# A nanobody against ribosome maturation factor RimM

Target, RimM from Sphingomonadaceae (possibly a single domain): MPTDKPVTLAVVAGAHGVTGEVRLKLFGEGVAALKRYRAFNDSALTVEKLREDGKGGAVARLAGVTDRNAAEALRGTLLTV

Starting nanobody, numbered sequentially along the chain: QVQLQESGGGLVQPGGSLRLSCAASGRTDGIIRASWFRQAPGKEREFVAVARVRNGNTFYADSVQGRFTVSRDDAKNTVYLQMNSLKPEDTAVYYCAILRRDSSGRLYGYWGQGTQVTVSS

Predicted complex (target, then binder):
Amino acid sequence: MPTDKPVTLAVVAGAHGVTGEVRLKLFGEGVAALKRYRAFNDSALTVEKLREDGKGGAVARLAGVTDRNAAEALRGTLLTV
Amino acid sequence: QVQLQESGGGLVQPGGSLRLSCAASGRTDGIIRASWFRQAPGKEREFVAVARVRNGNTFYADSVQGRFTVSRDDAKNTVYLQMNSLKPEDTAVYYCAILRRDSSGRLYGYWGQGTQVTVSS
């Protein structure tokens, strides 16, 4: 059996800016794990760019997310592996 | 290409309940999640709850955890928000939002017009 349950590394906390980036709230070892993986949620989400925000969170660019409407609609999305 | 129609808002006393509905029409293939947000006067729009189309996974803002339940009827392309134990601070316009993925993988966010919920003694 593959991993019995998905491991949650972060949650989308909302949009960052107007070009589609998202703010992430990180759990546990989330930053380190996020840097190791590119695809999340059974490859449904791909992180193209990731930067730490200096406050224990991160800002990410997700593939296909190019405006604030889409980024805000992603709030509450768990990033799992 | 997706139209969203919220309904079910209204005036309710503290401790009461309301059920909001959000019906999606138009191009409904490729919807991967549906969410509820709310905005009180003079405040930023905030996240309330989300339901994923796959497996029905849900997530809630801390302020509503245990009181609100999001659910979906995939056959009707409708998402619901059951709101129990309502408090005056739940007063807001509630918005439905849908995330749709097209065949190229681009994500589109669609938003409803909102429905007013007022919790007042």
């Amino acid at each position: 059996m593959p991993t019995d349950k998905p491991v949650t590394l972060a949650v989308v906390a909302g949009a960052h800016g107007v070009t589609g980036e998202v703010r992430l709230k990180l759990f546990g070892e989330g930053v380190a794990a996020l840097k190791r993986y590119r695809a999340f949620n059974d490859s449904a989400l791909t992180v193209e760019k990731l930067r730490e925000d200096g406050k224990g969170g991160a800002v990410a660019r997700l593939a296909g997310v190019t405006d604030r409407n889409a980024a805000e609609a992603l709030r509450g999305t768990l990033l799992t592996v | 290409q997706v139209q969203l129609q919220e309904s079910g808002g209204g005036l309710v006393q503290p401790g009461g309940s309301l059920r909001l509905s959000c019906a999606a029409s138009g191009r409904t293939d490729g919807i991967i999640r549906a969410s509820w947000f709310r905005q009180a006067p003079g405040k930023e729009r905030e996240f309330v709850a989300v339901a994923r189309v796959r497996n029905g996974n849900t997530f809630y803002a801390d302020s509503v955890q245990g009181r609100f339940t999001v659910s979906r009827d995939d056959a009707k392309n409708t998402v619901y928000l059951q709101m129990n134990s309502l408090k005056p601070e739940d007063t807001a316009v509630y918005y439905c939002a849908i995330l749709r993925r097209d065949s190229s993988g681009r994500l589109y966010g669609y938003w409803g017009q909102g429905t007013q919920v007022t919790v007042s003694s």

The structures were computed rather than measured, as was every verdict on whether a change tightened, loosened or maintained binding.

## The binder's CDR1 and CDR3

The first mutant, R33F+G109V, changed one binder residue in CDR1 and one in CDR3. The starting design could not be placed reliably on the target, so neither old residue had assignable contacts. The pair was predicted to weaken binding. The mutant's placement was also uncertain, leaving no structural explanation.

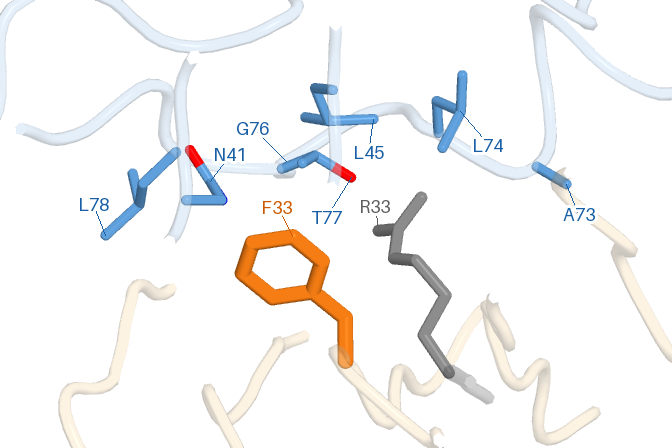
The binder's R33F change near target residues L45, L74 and T77, with the old side chain in gray, the new one in orange and the target's residues in blue. The close-ups each come from a single predicted structure, whose polar contacts are dashed; the text goes by what most predictions agree on, which may be fewer bonds.

G109S added a small polar side chain at the same CDR3 glycine. It too was predicted to weaken binding. No dependable complex emerged, though the loop may need glycine's small size or backbone freedom.

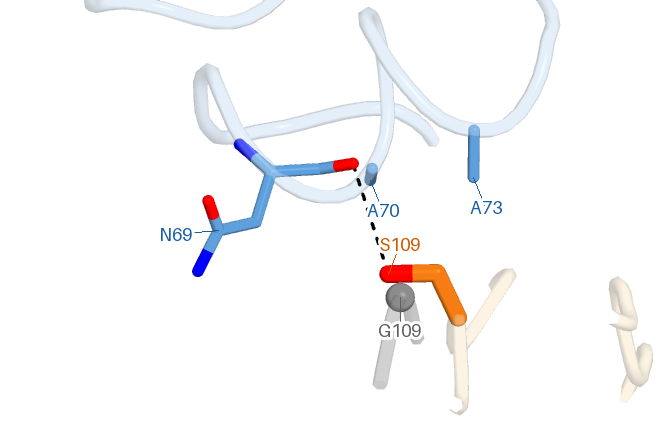
The binder's G109S change with target residues N69, A70 and A73.

R33H+A97W put histidine in CDR1 and a bulky tryptophan at the base of CDR3, again replacing residues with no known partners. Predicted binding weakened. With the docking still unresolved, contacts could not say why.

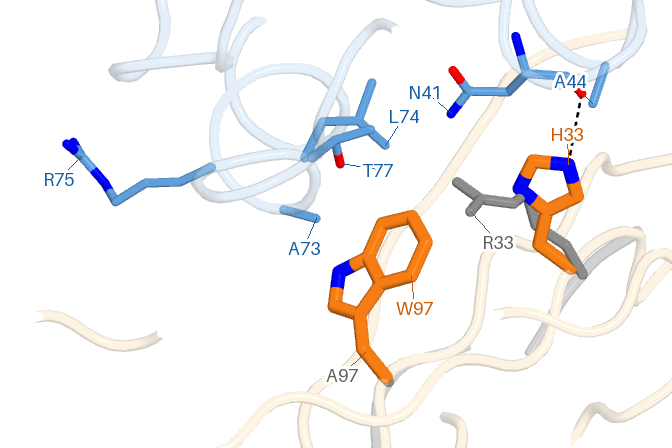
R33H+A97W, with both binders overlaid near target residues A73, L74, R75 and T77.

R101F exchanged a CDR3 arginine, whose contacts were likewise unknown, for an aromatic ring. The change was predicted to weaken binding and gave no trustworthy pose to interpret. The starting design remained the parent sequence.

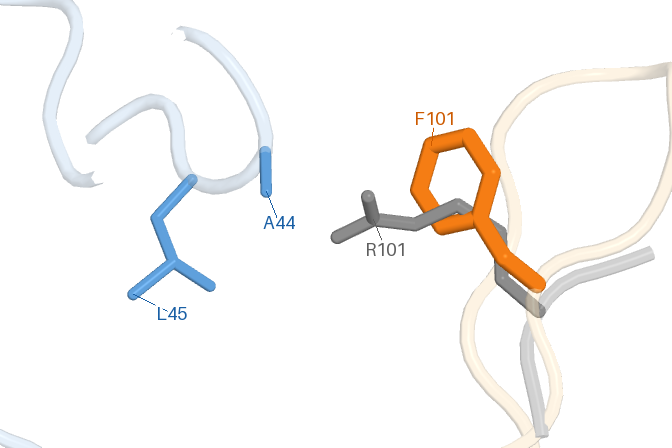
The binder's R101F change with target residues A44 and L45.

## The target's G76–L78 strand and G64 loop

F59R replaced a CDR2 phenylalanine, which had no assignable contacts, with arginine. This was predicted to strengthen binding greatly, and the mutant became the parent sequence. The nanobody now took a well-defined position, with its R59 hydrogen bonding to the backbone of target G76 and resting against target L78. Arginine probably suited this strand because its long stem can lie along a leucine while its tip donates a hydrogen bond.

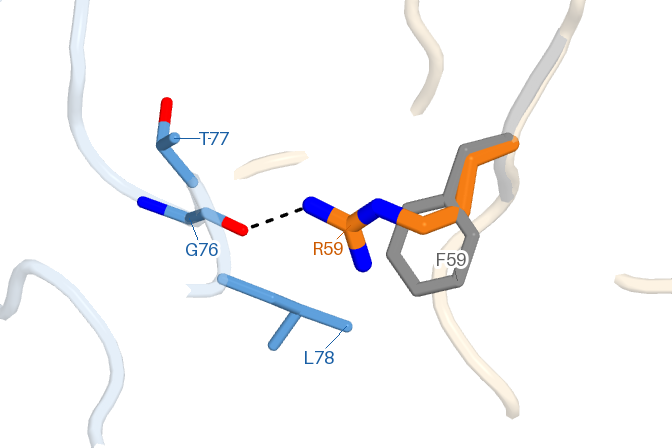
F59R, with both binders overlaid near target residues G76, T77 and L78.

R59G removed the side chain that reached target G76 and L78. Binding was predicted to weaken sharply. Glycine made no lasting contact, and the binder's W111 also lost its hydrogen bond to the backbone of target N69, suggesting that R59 helped to seat the whole nanobody.

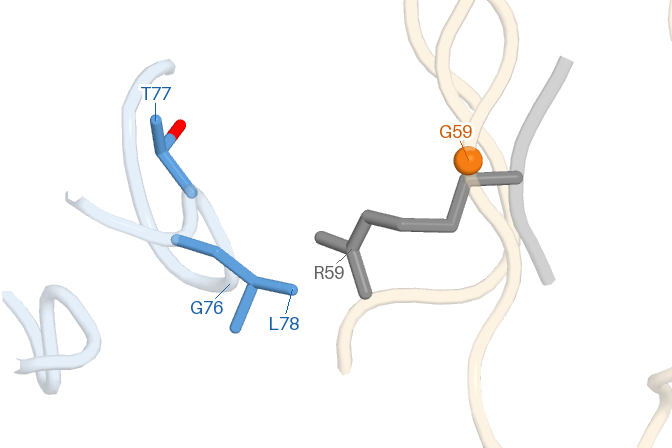
The binder's R59G change with target residues G76, T77 and L78.

G105N+L107I altered two CDR3 residues beside target G64. The binder's G105 had only grazed that glycine, while L107 lay against it and shared a backbone-to-backbone hydrogen bond with it. Predicted binding was essentially unchanged, and the parent sequence was kept. N105 stayed peripheral, and I107 retained both interactions while adding contact with target V65. The binder's R45 also gained a backbone hydrogen bond with target R75. A similar hydrophobic side chain could apparently do the job of leucine.

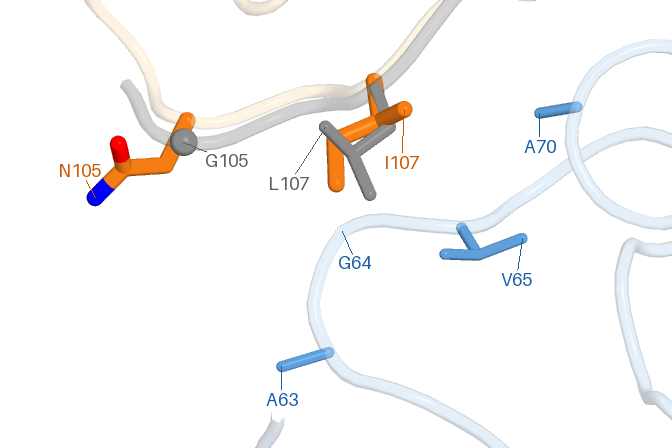
The binder's G105N+L107I changes with target residues A63, G64, V65 and A70.

R59H put a shorter, ring-shaped side chain in place of the arginine that bridged target G76 and L78. The change was predicted to weaken binding. Histidine still touched L78, and the binder's R33 gained contact with target L74, but the hydrogen bond to G76 was gone. Histidine probably lacked the reach to make it.

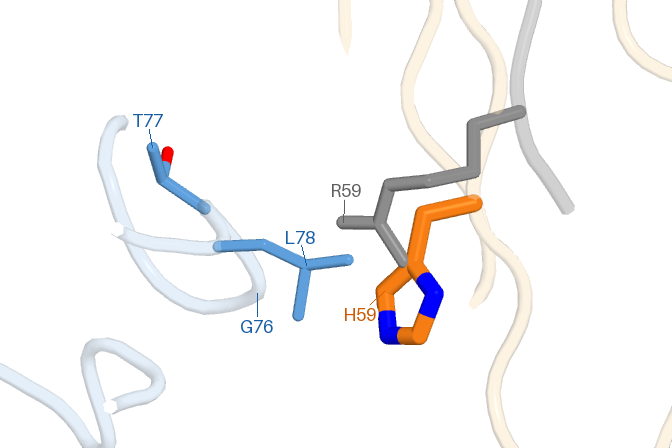
The binder's R59H change with target residues G76, T77 and L78.

L107K introduced a charge where the binder's leucine had nestled against target G64 and paired with its backbone. A large weakening of binding was predicted, and the nanobody no longer had a reliable placement. Lysine has the same backbone groups, so the likelier problem was the cost of taking its charged tip out of water beside target G64 and V65.

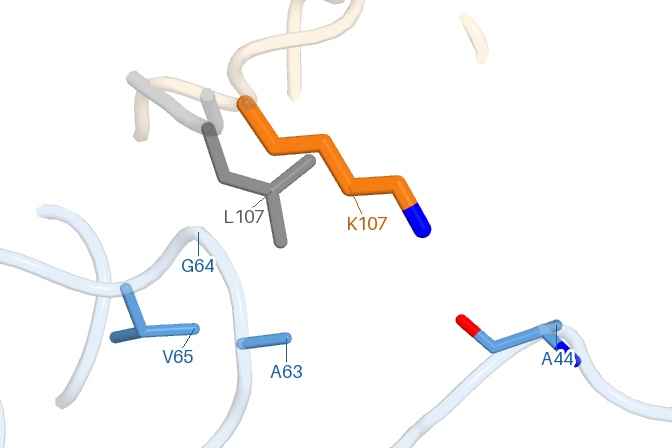
The binder's L107K change, overlaid on the parent's pose near target residues A44, A63, G64 and V65.

## The target's N69–L74 helix and adjoining strand

L99M+G109R changed two CDR3 residues facing the helix. L99 had packed against target A70, A73 and L74, while G109 lightly brushed target N69, A70 and A73. Together the changes were predicted to weaken binding severely, and no clear pose remained. Arginine may have been too large for the space beside the helix, although its effect could not be separated from that of methionine.

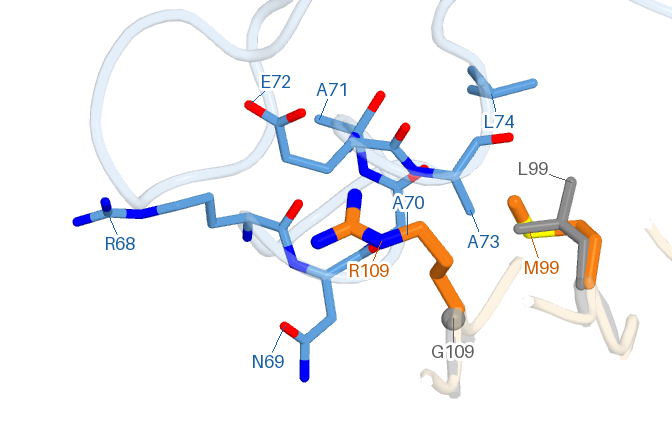
The binder's L99M+G109R changes, overlaid on the parent's pose near target residues N69, A70, A73 and L74.

R33F+Y108I replaced a CDR1 arginine that hydrogen bonded to target T77 and a CDR3 tyrosine that scarcely reached target A70. This mutant was predicted to strengthen binding, so both changes joined F59R in the parent sequence. F33 settled against target A44, L45, L74 and T77, while I108 remained marginal. Elsewhere, binder R45 gained a backbone hydrogen bond with target R75, and binder W111 stopped packing against target N69.

The ring's fit to a largely nonpolar patch was a plausible explanation, but neither change was tested alone. R33F had also appeared in the first mutant, where the accompanying G109V or the absence of R59 may have masked any benefit.

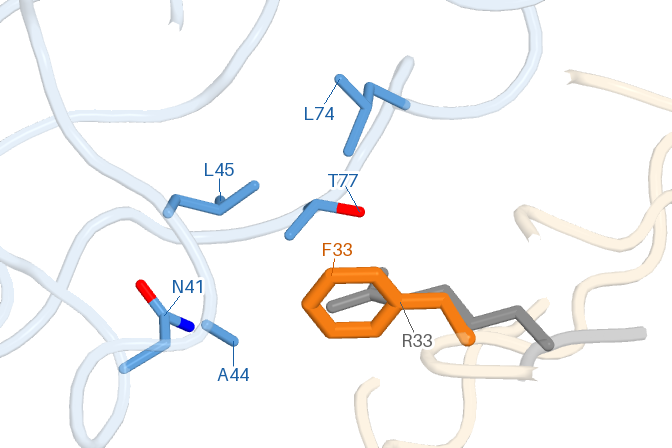
The binder's R33F change with target residues A44, L45, L74 and T77.

R59K kept the positive charge of the residue that contacted target G76 and L78. It was predicted to weaken binding greatly. Lysine preserved the L78 contact but missed the G76 hydrogen bond, and new packing between binder F47 and target R75 did not compensate. The position seemed to need the reach and hydrogen-bond geometry of arginine's guanidinium group, which charge alone could not replace.

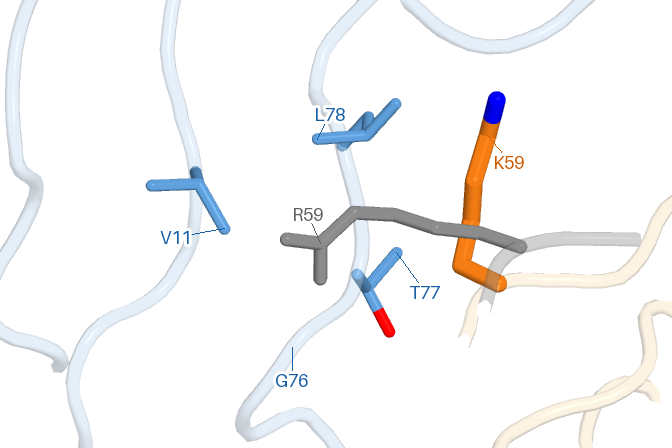
The binder's R59K change with target residues V11, G76, T77 and L78.

## The target's N41–L45 loop and neighboring surface

N55W enlarged a CDR2 residue that had only skimmed target D42. Predicted binding weakened. The tryptophan lay against D42 and binder L99 gained contact with target A73, but binder L107 lost its packing against target G64. Covering a charged aspartate with a largely nonpolar ring may have cost more than the extra contact returned.

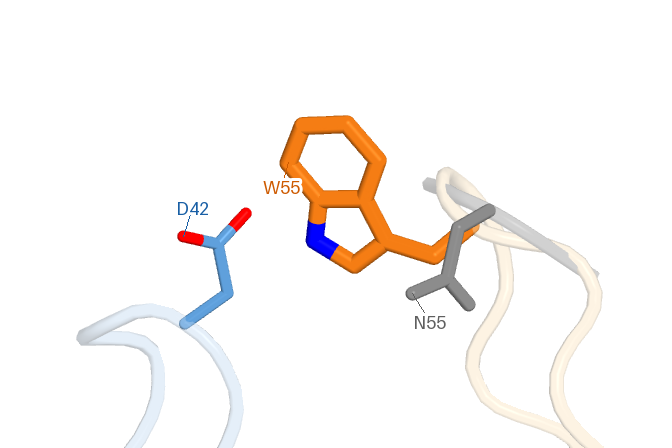
The binder's N55W change with target residue D42.

R52L+L107F changed both CDR2 and CDR3. R52 had hydrogen bonded to the backbone of target N41 and touched target A44, while L107 paired with the backbone of target G64 and lay against G64 and V65. The combination was predicted to leave binding about the same and was not carried forward.

L52 rested against target N41, and F107 kept leucine's interactions while reaching target L45. Binder F47 and L99 gained contact with target R75 and A73, respectively, but binder W111 lost its hydrogen bond to target N69. Added packing may have roughly balanced the lost hydrogen bonds.

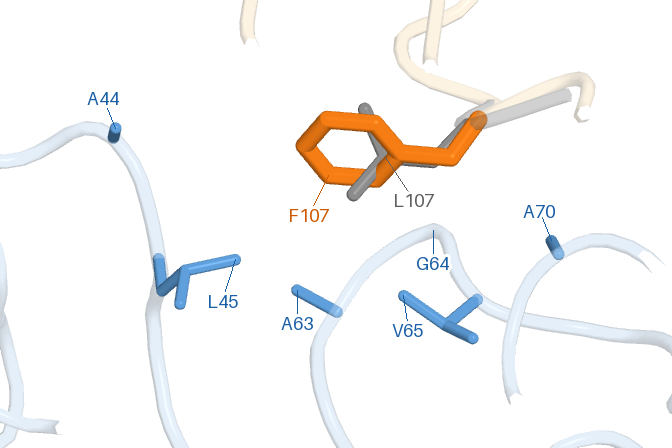
The binder's L107F change with target residues L45, G64 and V65.

R59S+G109D shortened the arginine that engaged target G76 and L78 and put an acid at the glycine bordering target N69, A70 and A73. Binding was predicted to weaken drastically, and the complex could no longer be modelled with confidence. Either change could have been responsible, since serine is probably too short to reach the strand and aspartate could crowd the helix.

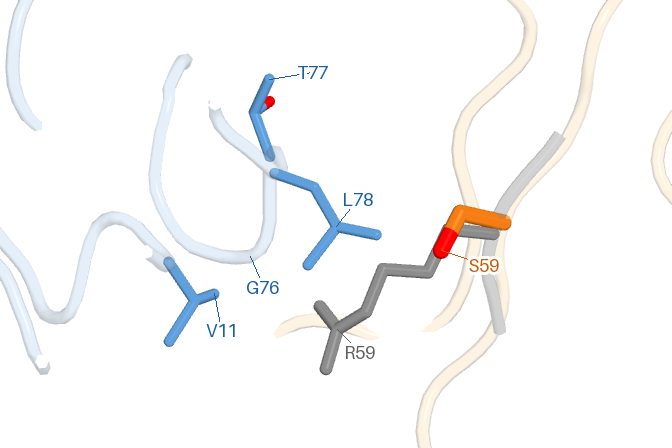
The binder's R59S change, overlaid on the parent's pose near target residues G76, T77 and L78.

S35R+R54Q altered two lightly engaged binder residues, S35 in CDR1 near target A73 and R54 in CDR2 near target D42. The pair was predicted to weaken binding by a wide margin. R35 hydrogen bonded to target T77 and the backbones of A73 and R75, and it leaned on target L74. Binder L99 also gained contact with A73. However, Q54 had no persistent partner, and binder F33 lost its packing against target L45, L74 and T77. The new arginine may have competed with F33 for the same surface, though R54Q could also have contributed.

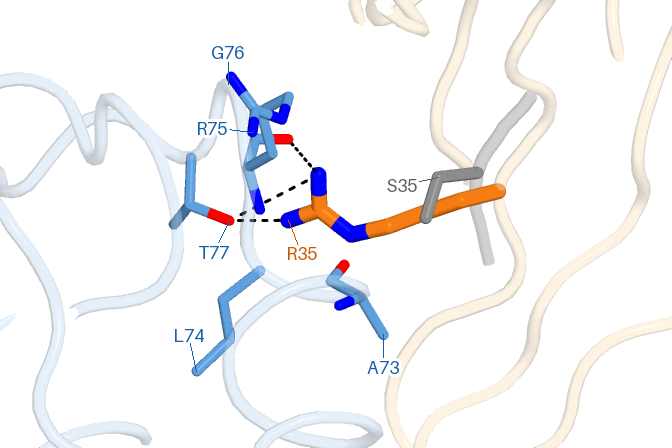
The binder's S35R change with target residues A73, L74, R75 and T77.

R52W placed a broad aromatic ring where arginine had bonded to the backbone of target N41 and touched target A44. This change was predicted to strengthen binding and was kept. W52 packed against target N41 and T77. Binder F33 gave up target L45 and T77 while gaining A73, binder W111 regained its packing against target N69, and binder R45 lost its hydrogen bond with target R75. Tryptophan probably helped by spanning the target's loop and strand, whereas leucine at this position had reached only the loop.

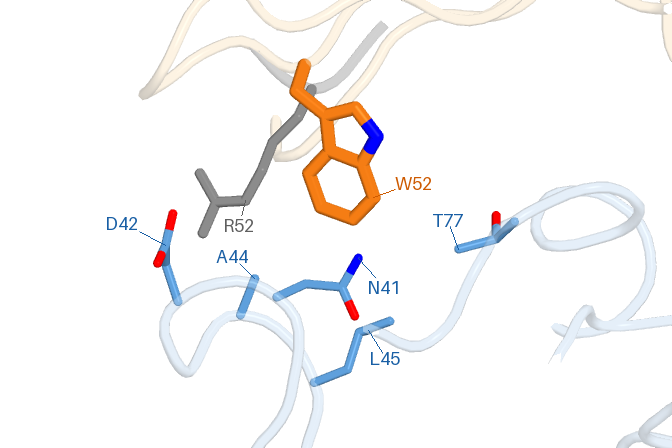
The binder's R52W change with target residues N41, D42, A44, L45 and T77.

## The whole interface

The best design carried R33F+R52W+F59R+Y108I and was predicted to bind far more strongly than the starting nanobody, with a confidently modelled interface.

Final sequence: QVQLQESGGGLVQPGGSLRLSCAASGRTDGIIFASWFRQAPGKEREFVAVAWVRNGNTRYADSVQGRFTVSRDDAKNTVYLQMNSLKPEDTAVYYCAILRRDSSGRLIGYWGQGTQVTVSS

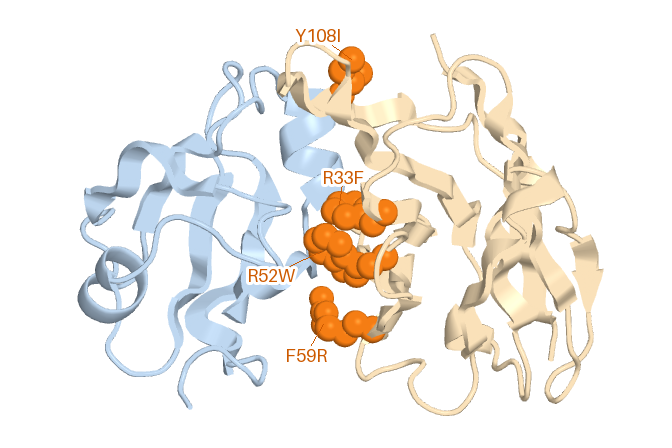
The final complex, with the target in pale blue, the binder in pale orange and the side chains that differ from the start as orange spheres.

The predictions favored a binder that combined hydrogen bonds to the target's backbone with nonpolar packing around its helix. The clearest preference was for arginine at binder position 59, facing target G76 and L78. Tryptophan was favored at 52, against target N41 and T77. Phenylalanine appeared to suit position 33, against target A73 and L74, although its benefit was seen only alongside Y108I.

Several unchanged binder residues completed the modelled interface. L99 covered target A70 and L74, while framework residues F37, F47 and W111 lined the target between N69 and G76. L107 paired with the backbone of target G64, and isoleucine or phenylalanine there was tolerated in double mutants. Binder R54 and R101 hydrogen bonded to the backbones of target D42 and A44, respectively. Binder R106, which was never varied, formed a hydrogen bond with target T66 and a salt bridge with target D67.

The predictions argued against replacing the binder's R59, even with lysine, and against lysine at 107, tryptophan at 55 or phenylalanine at 101. They also disfavored the pairs S35R+R54Q and R33H+A97W. Every mutant that replaced binder G109 was predicted to bind more weakly, and although only serine was tested alone, glycine remained the safest choice beside the target's helix.